# Design review of a minibinder against a YsxB-like protein

The target was a YsxB-like protein, possibly a single domain of it. Its site was largely helical, with nonpolar side chains, a few acidic ones and adjoining loops.

Target sequence: MIEATLTENTLDVKGHAGYDKPGKDIVCAAVSILIFTFCEVNKDRLEIETYNADEIAVRFEETVDTSYIKTGFSFMINEYPNNVKFSMSTE

Starting binder, 86 residues: GISDEELRGMTPEELVERAMETEDDMEFVVLAAFIVARYLKKHEDDKEKQKKMVKKVLKKVDEMKDKGVAEIMRMILEDVLEMINQ

Predicted structure:
């Protein structure tokens, strides 16, 4: 299970999809597209706080546009509800 | 940007068409992720069709404006090609 949590200024993605073996997992590949491009696009306003085999956690300025991340993970939970979980912070 | 509701209503082929037409790098990134997630799943029994689609997406990556994002996309999509070839 990949568990993604988004707040106004953080994104924490941890776990593994478990759809297929490591190195063959298209669900992990799709999530990687979303996460790593988000980090690259916003690199001047983003810090990577945790980065290891099981987790990537980033902090970013509140001015960063997260709309594509929200759209991307919302799609992923519809396609792979058993492999991806997405939570957004509410007030 | 493209909405969740609009995306849920699109066929895999419509996702591809939109991805090839868009000039917005971030819209393309999101659509490419969905092609990996949905198009490849739909054609899981046709590896040649999967490879042809990923190569088509890679060709579009060469047209991206943000070269740093393009390089990340290329790395991940090349890995997807290796996954298919296994």
């Amino acid at each position: 299970m990949i568990e993604a949590t988004l707040t106004e200024n953080t994104l924490d993605v941890k776990g593994h999809a478990g759809y297929d073996k490591p190195g063959k997992d298209i669900v992990c590949a799709a999530v990687s597209i979303l996460i790593f491009t988000f980090c690259e696009v916003n690199k001047d306003r983003l810090e990577i706080e945790t980065y290891n085999a099981d987790e990537i956690a980033v902090r970013f300025e509140e001015t960063v546009d997260t709309s594509y991340i929200k759209t991307g993970f919302s799609f992923m939970i519809n396609e792979y509800p058993n492999n991806v979980k997405f939570s957004m912070s509410t007030e | 940007g493209i909405s969740d509701e609009e995306l849920r209503g699109m066929t895999p082929e419509e996702l591809v068409e939109r991805a090839m037409e868009t000039e917005d790098d971030m819209e393309f990134v999101v659509l490419a992720a969905f092609i990996v997630a949905r198009y490849l799943k739909k054609h899981e029994d046709d590896k040649e069709k999967q490879k042809k689609m990923v190569k088509k997406v890679l060709k579009k990556v060469d047209e991206m404006k943000d070269k740093g994002v393009a390089e990340i996309m290329r790395m991940i999509l090349e890995d997807v090609l290796e996954m298919i070839n296994q």

All structures and binding effects described here were computed, and none was measured. Each step mutated the best binder so far, called the incumbent, and was compared with it.

Step 1. Against the target, the Ala32Gly variant was predicted to perform on par with the incumbent. Both residues only grazed target Ile33, so the methyl group apparently contributed little. The mutation was not kept.

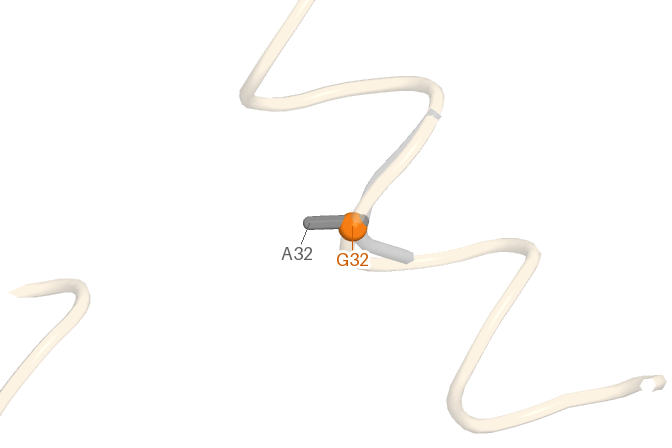
Ala32Gly, with no target residue close enough to draw; close-ups show old side chains in gray, new ones in orange and target residues in blue. These views use one predicted model apiece and draw its polar contacts as dashes; the text goes by what most predictions agree on, which may be fewer bonds.

Step 2. With Lys41Gln, predicted binding came out weaker, and the incumbent stayed. Lysine had formed a salt bridge with target Glu79 and rested against Tyr80. Glutamine instead hydrogen-bonded to target Tyr19 and Tyr80, while nearby contacts with target Ile26 and Met76 disappeared. The new bonds probably could not repay the lost charge pairing and packing.

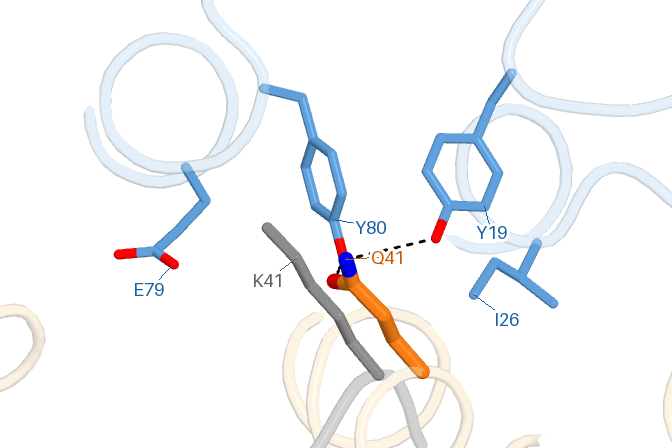
Lys41Gln with target Tyr19, Ile26, Glu79 and Tyr80.

Step 3. Taken on its own, Glu27Asp appeared binding-neutral in the model and was not adopted. Neither acid made a lasting contact with the target, so shortening the side chain had little to disturb.

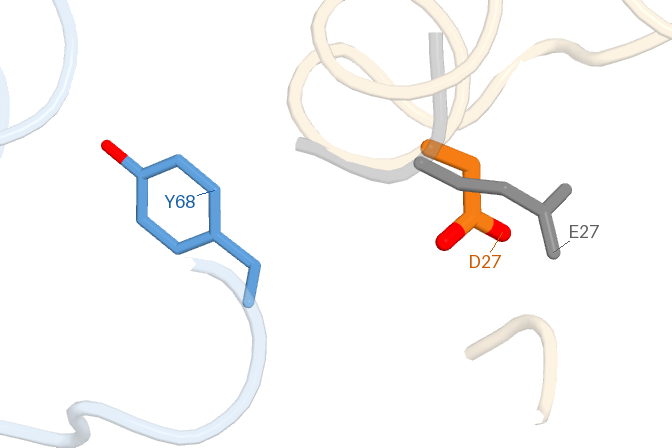
Glu27Asp with target Tyr68.

Step 4. Together, Val29Phe, Arg38His and Lys41Tyr pushed predicted binding sharply downward and were dropped. Phe29 extended valine's contact with target Thr37 to Val41 and Tyr68. His38 traded a salt bridge with target Glu79 for a hydrogen bond and left Phe75, while Tyr41 kept only the packing on target Tyr80. Losing both positive charges beside Glu79 may have hurt, as may crowding by the new rings, but no mutation was isolated.

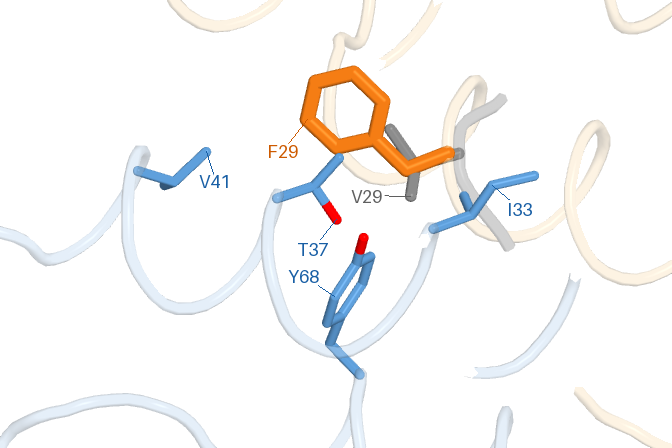
Val29Phe with target Ile33, Thr37, Val41 and Tyr68.

Step 5. When Met26Val, Val29Leu and Gln86Trp were applied, expected binding fell steeply, and the incumbent stood. Met26 had lain against target Val41 and Tyr68, Val29 against Thr37, and Gln86 against Lys24. The variant could not be placed reliably on the target, so no new contacts were available to explain the loss.

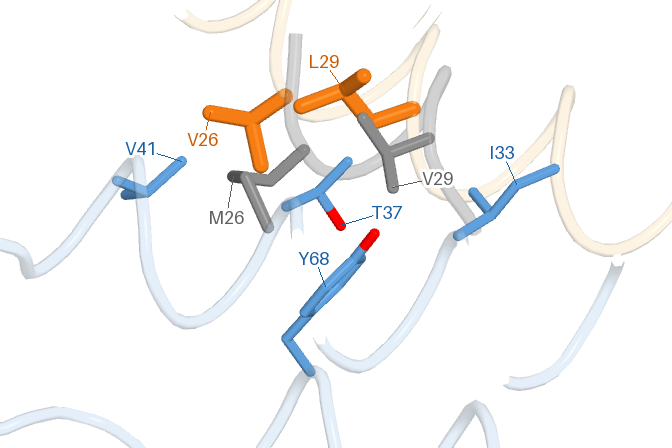
Val29Leu and Met26Val with target Ile33, Thr37, Val41 and Tyr68.

Step 6. The Arg38Val variant was predicted to perform about as well as the incumbent, which remained. Valine gave up the salt bridge with target Glu79 but still packed against that residue and Phe75. This suggested that the charge at position 38 was dispensable, at least with binder Lys41 present.

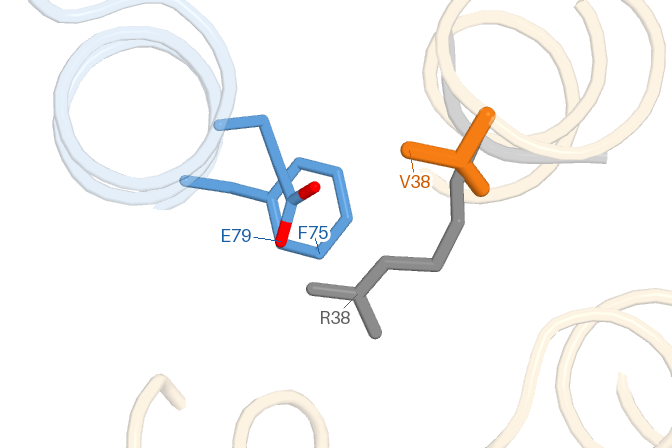
Arg38Val with target Phe75 and Glu79.

Step 7. With Phe34His, modelled binding came out far weaker, and the mutation was discarded. Phenylalanine had covered target Thr71, Gly72 and Phe75. Histidine lost Thr71, kept the other two and hydrogen-bonded to the Gly72 backbone. Burying a polar ring on this mostly nonpolar patch probably cost more than the bond returned.

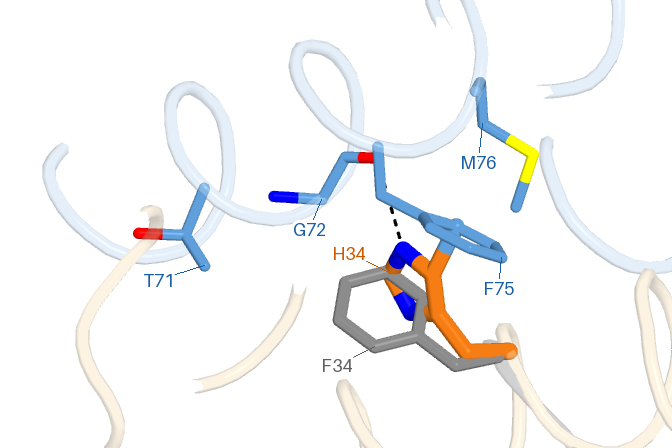
Phe34His with target Thr71, Gly72, Phe75 and Met76.

Step 8. Taken together, Ala32Gln, Val69Ala and Gln86Glu appeared to disfavor binding strongly in the model and were not kept. Position 32 still only brushed target Ile33, and Glu86 loosened the contact with target Lys24 despite their opposite charges. Ala69 scarcely reached target Thr37, Glu40 and Val41, all of which valine had packed against. That gap was a plausible cause, though it was not tested alone.

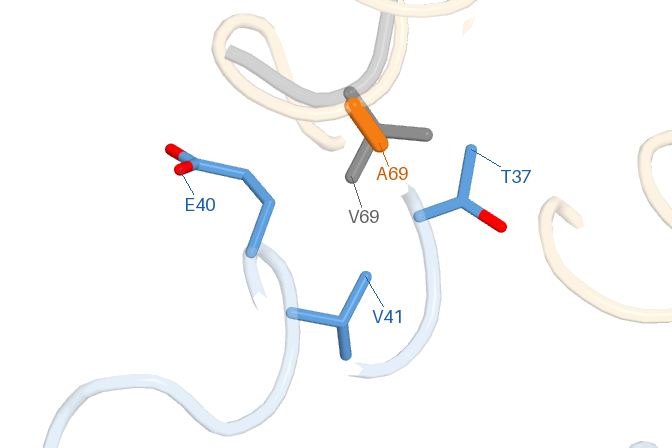
Val69Ala with target Thr37, Glu40 and Val41.

Step 9. Phe34Val pushed predicted binding upward, and the variant became the incumbent. Valine gave up target Thr71 and Gly72 but held Phe75, while binder Asp4 and Leu7 gained packing on target Ser74 and Phe75, respectively. A compact nonpolar residue may have let the helices settle more comfortably. The Leu7 contact could not be the whole explanation, since it had also appeared with histidine.

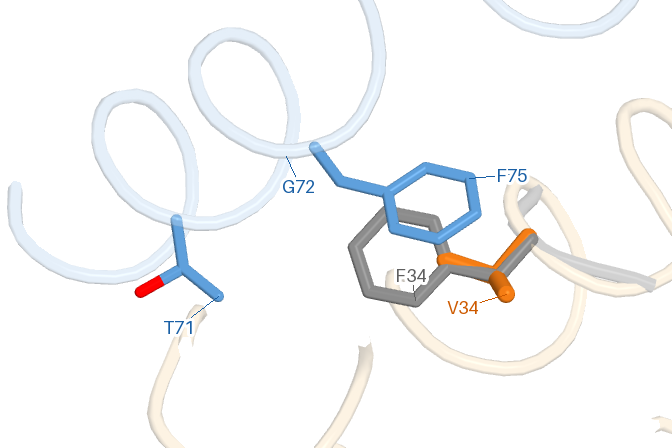
Phe34Val with target Thr71, Gly72 and Phe75.

Step 10. When Asp4Glu was applied, expected binding stayed flat, so the incumbent was retained. Aspartate had touched target Ser74 and hydrogen-bonded to the Phe75 backbone. The longer glutamate packed on both and bonded to target Asn78 instead, apparently an even exchange.

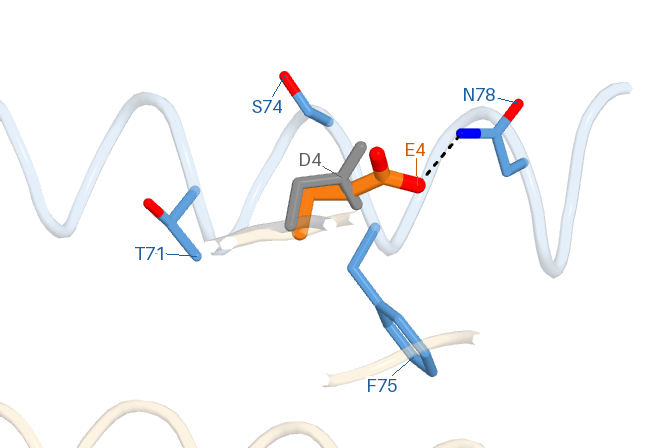
Asp4Glu with target Thr71, Ser74, Phe75 and Asn78.

Step 11. The Ile72Val variant was computed to perform level with the incumbent and did not replace it. Both side chains sat against target Phe36, Thr37 and Glu40, so isoleucine's extra carbon seemed unnecessary.

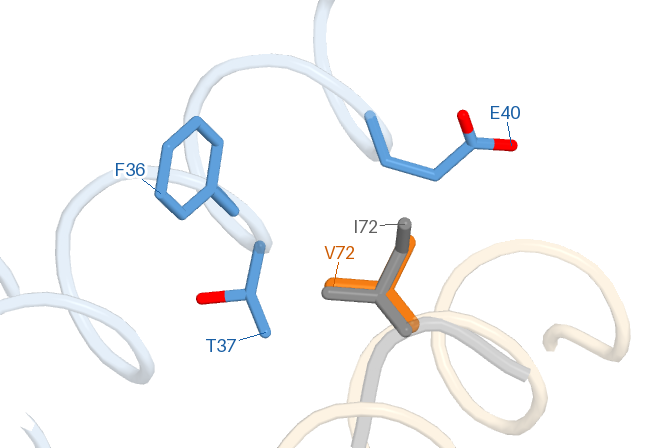
Ile72Val with target Phe36, Thr37 and Glu40.

Step 12. With Asp4Glu, Val30Asn and Ile72Val, predicted binding came out about equal, and the incumbent stayed. Glu4 again bonded to target Asn78 and also reached Thr71, while Val72 kept its partners. Asn30 preserved valine's packing on target Tyr68 and added a hydrogen bond to its backbone, which may have offset the added polarity. Elsewhere, packing on target Glu79 and Lys24 lapsed.

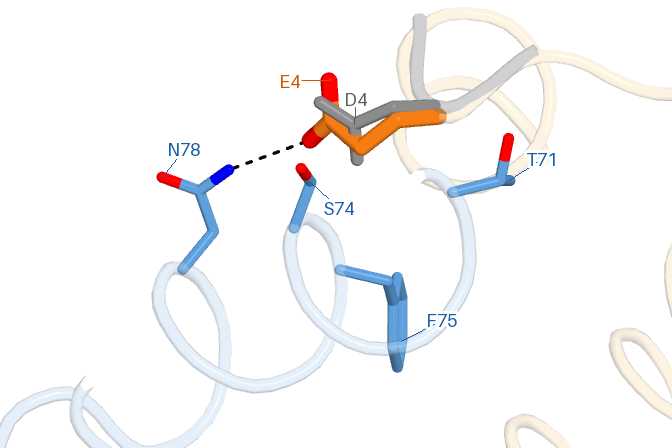
Asp4Glu with target Thr71, Ser74, Phe75 and Asn78.

Step 13. As a set, Ala33Tyr, Lys41Phe and Ile76Met appeared highly unfavorable for predicted binding and were dropped. Ala33 had nestled among target Ala30, Ile33 and Leu34; tyrosine left Ile33, reached Gly72 and Met76, and bonded to the Gly72 backbone. Phe41 spread from target Tyr80 onto Tyr19, Ile26 and Val27, while binder Met76 kept isoleucine's contacts with target Ser32, Ile33 and Phe36. The added contacts did not explain the loss, although a large ring in alanine's place may have strained the fit.

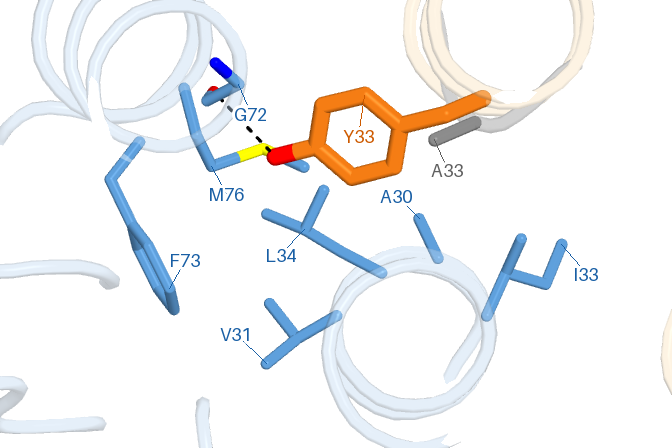
Ala33Tyr with target Ala30, Ile33, Leu34, Gly72 and Met76.

Step 14. Arg8Lys, Val34Pro and Val69Ile drove modelled binding far downward and were discarded. The original residues had touched target Asn78, Phe75 and the Thr37, Glu40 and Val41 patch, respectively, but the variant had no trustworthy bound arrangement. Proline lacks the backbone hydrogen needed within a helix, making it a reasonable but unproven suspect.

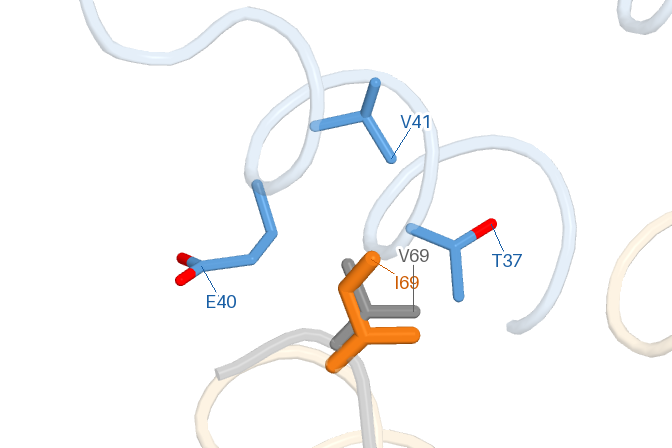
Val69Ile with target Thr37, Glu40 and Val41.

Step 15. When Leu7Ser, Ile72Glu and Met83Ile were applied, expected binding went down, and the incumbent remained. Ser7 still met target Phe75, and Ile83 kept target Gly23 and Lys24 but lost Asp25. Glu72 gave up target Phe36 and Thr37 and placed a negative charge beside Glu40. Repulsion and lost packing there probably contributed, though the three effects were not separated.

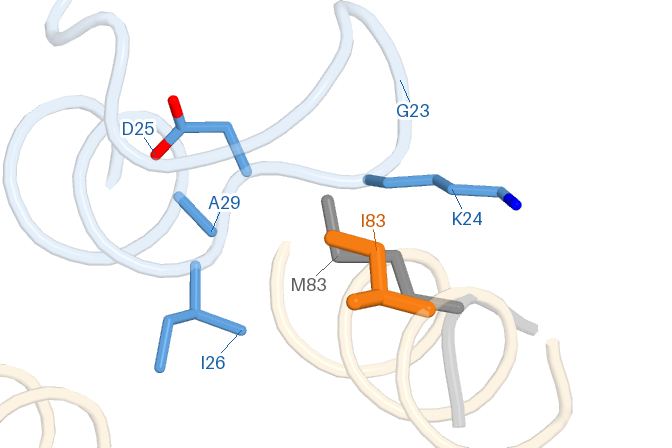
Met83Ile with target Gly23, Lys24, Asp25, Ile26 and Ala29.

Step 16. The variant with Asp4Glu, Met53Ala and Ile72Val was predicted to outperform the incumbent and replaced it. Glu4 bonded to target Asn78, Val72 kept isoleucine's partners, and position 53 had no stable target contact before or after. Binder Leu40 gained target Ile26, while Arg8 and Met73 lost target Asn78 and Ile33, respectively. The other two mutations had each been neutral, hinting at an indirect effect of Met53Ala, but it was never tried alone and the contacts gave no clear explanation.

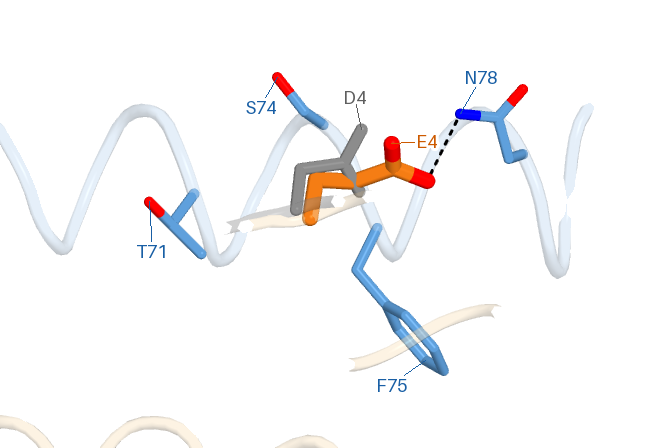
Asp4Glu with target Thr71, Ser74, Phe75 and Asn78.

Step 17. With Val36Arg, Gly68Asp and Met73Ala, predicted binding came out much weaker, and the incumbent stood. Val36 had fitted against target Ile26, Ala29 and Ala30, Gly68 had skirted target Glu40, and Met73 had covered target Thr37. No dependable complex emerged. A bulky charge on a nonpolar patch, an acid beside an acid and lost packing were all possible causes.

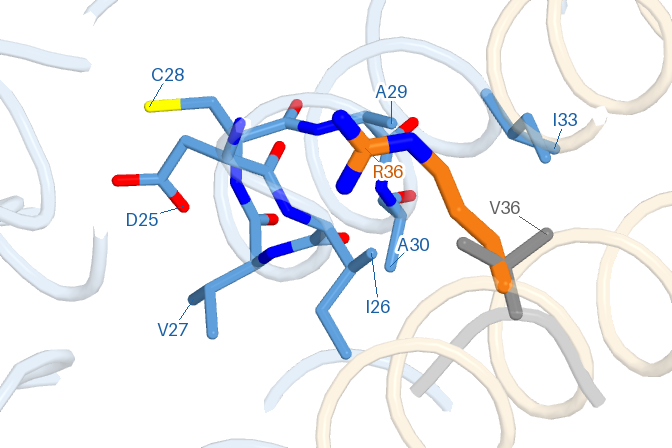
Val36Arg, laid onto the earlier design's pose, with target Ile26, Ala29, Ala30 and Ile33.

The best design came from step 16 and carried Asp4Glu, Phe34Val, Met53Ala and Ile72Val. It was predicted to bind far better than the starting binder, with a confidently modelled interface.

Final binder: GISEEELRGMTPEELVERAMETEDDMEFVVLAAVIVARYLKKHEDDKEKQKKAVKKVLKKVDEMKDKGVAEVMRMILEDVLEMINQ

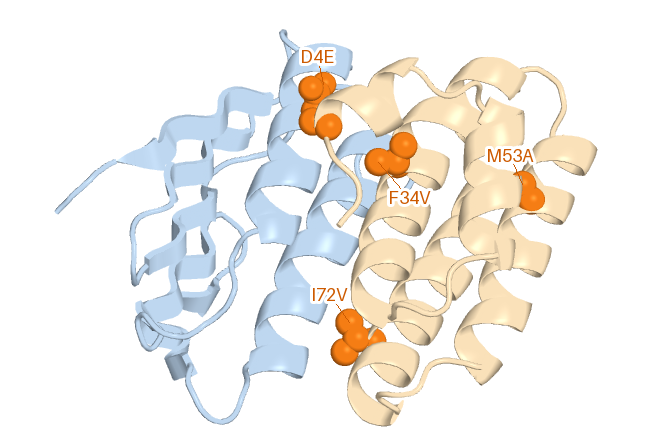
The whole final complex, with the target in pale blue, the binder in pale orange and side chains that differ from the start as orange spheres.

The predictions favored a close, mostly nonpolar fit from the binder's third and fifth helices. The clearest preference was at binder position 34, facing target Phe75, where valine beat phenylalanine and histidine fared far worse than either. Binder Ala33 and Val36 supplied small side chains against the target surface from Ile26 to Leu34. Met26, Val29, Val69, Met73, Ile76 and valine or isoleucine at 72 covered the stretch from target Ser32 to Val41, although much of the support for keeping them came from combined mutations.

Near target Glu79 and Tyr80, the predictions favored lysine over glutamine at binder position 41, even though its salt bridge was absent from the final model. Binder positions 4, 27, 30, 32 and 38 tolerated the conservative or compact replacements described, with Val30Asn tested only in combination. The combined mutations argued more tentatively against large rings at 29, 33 and 41, proline at 34, arginine at 36, alanine at 69 and new acids near target Glu40. Extra contacts or hydrogen bonds alone did not reliably improve predicted binding.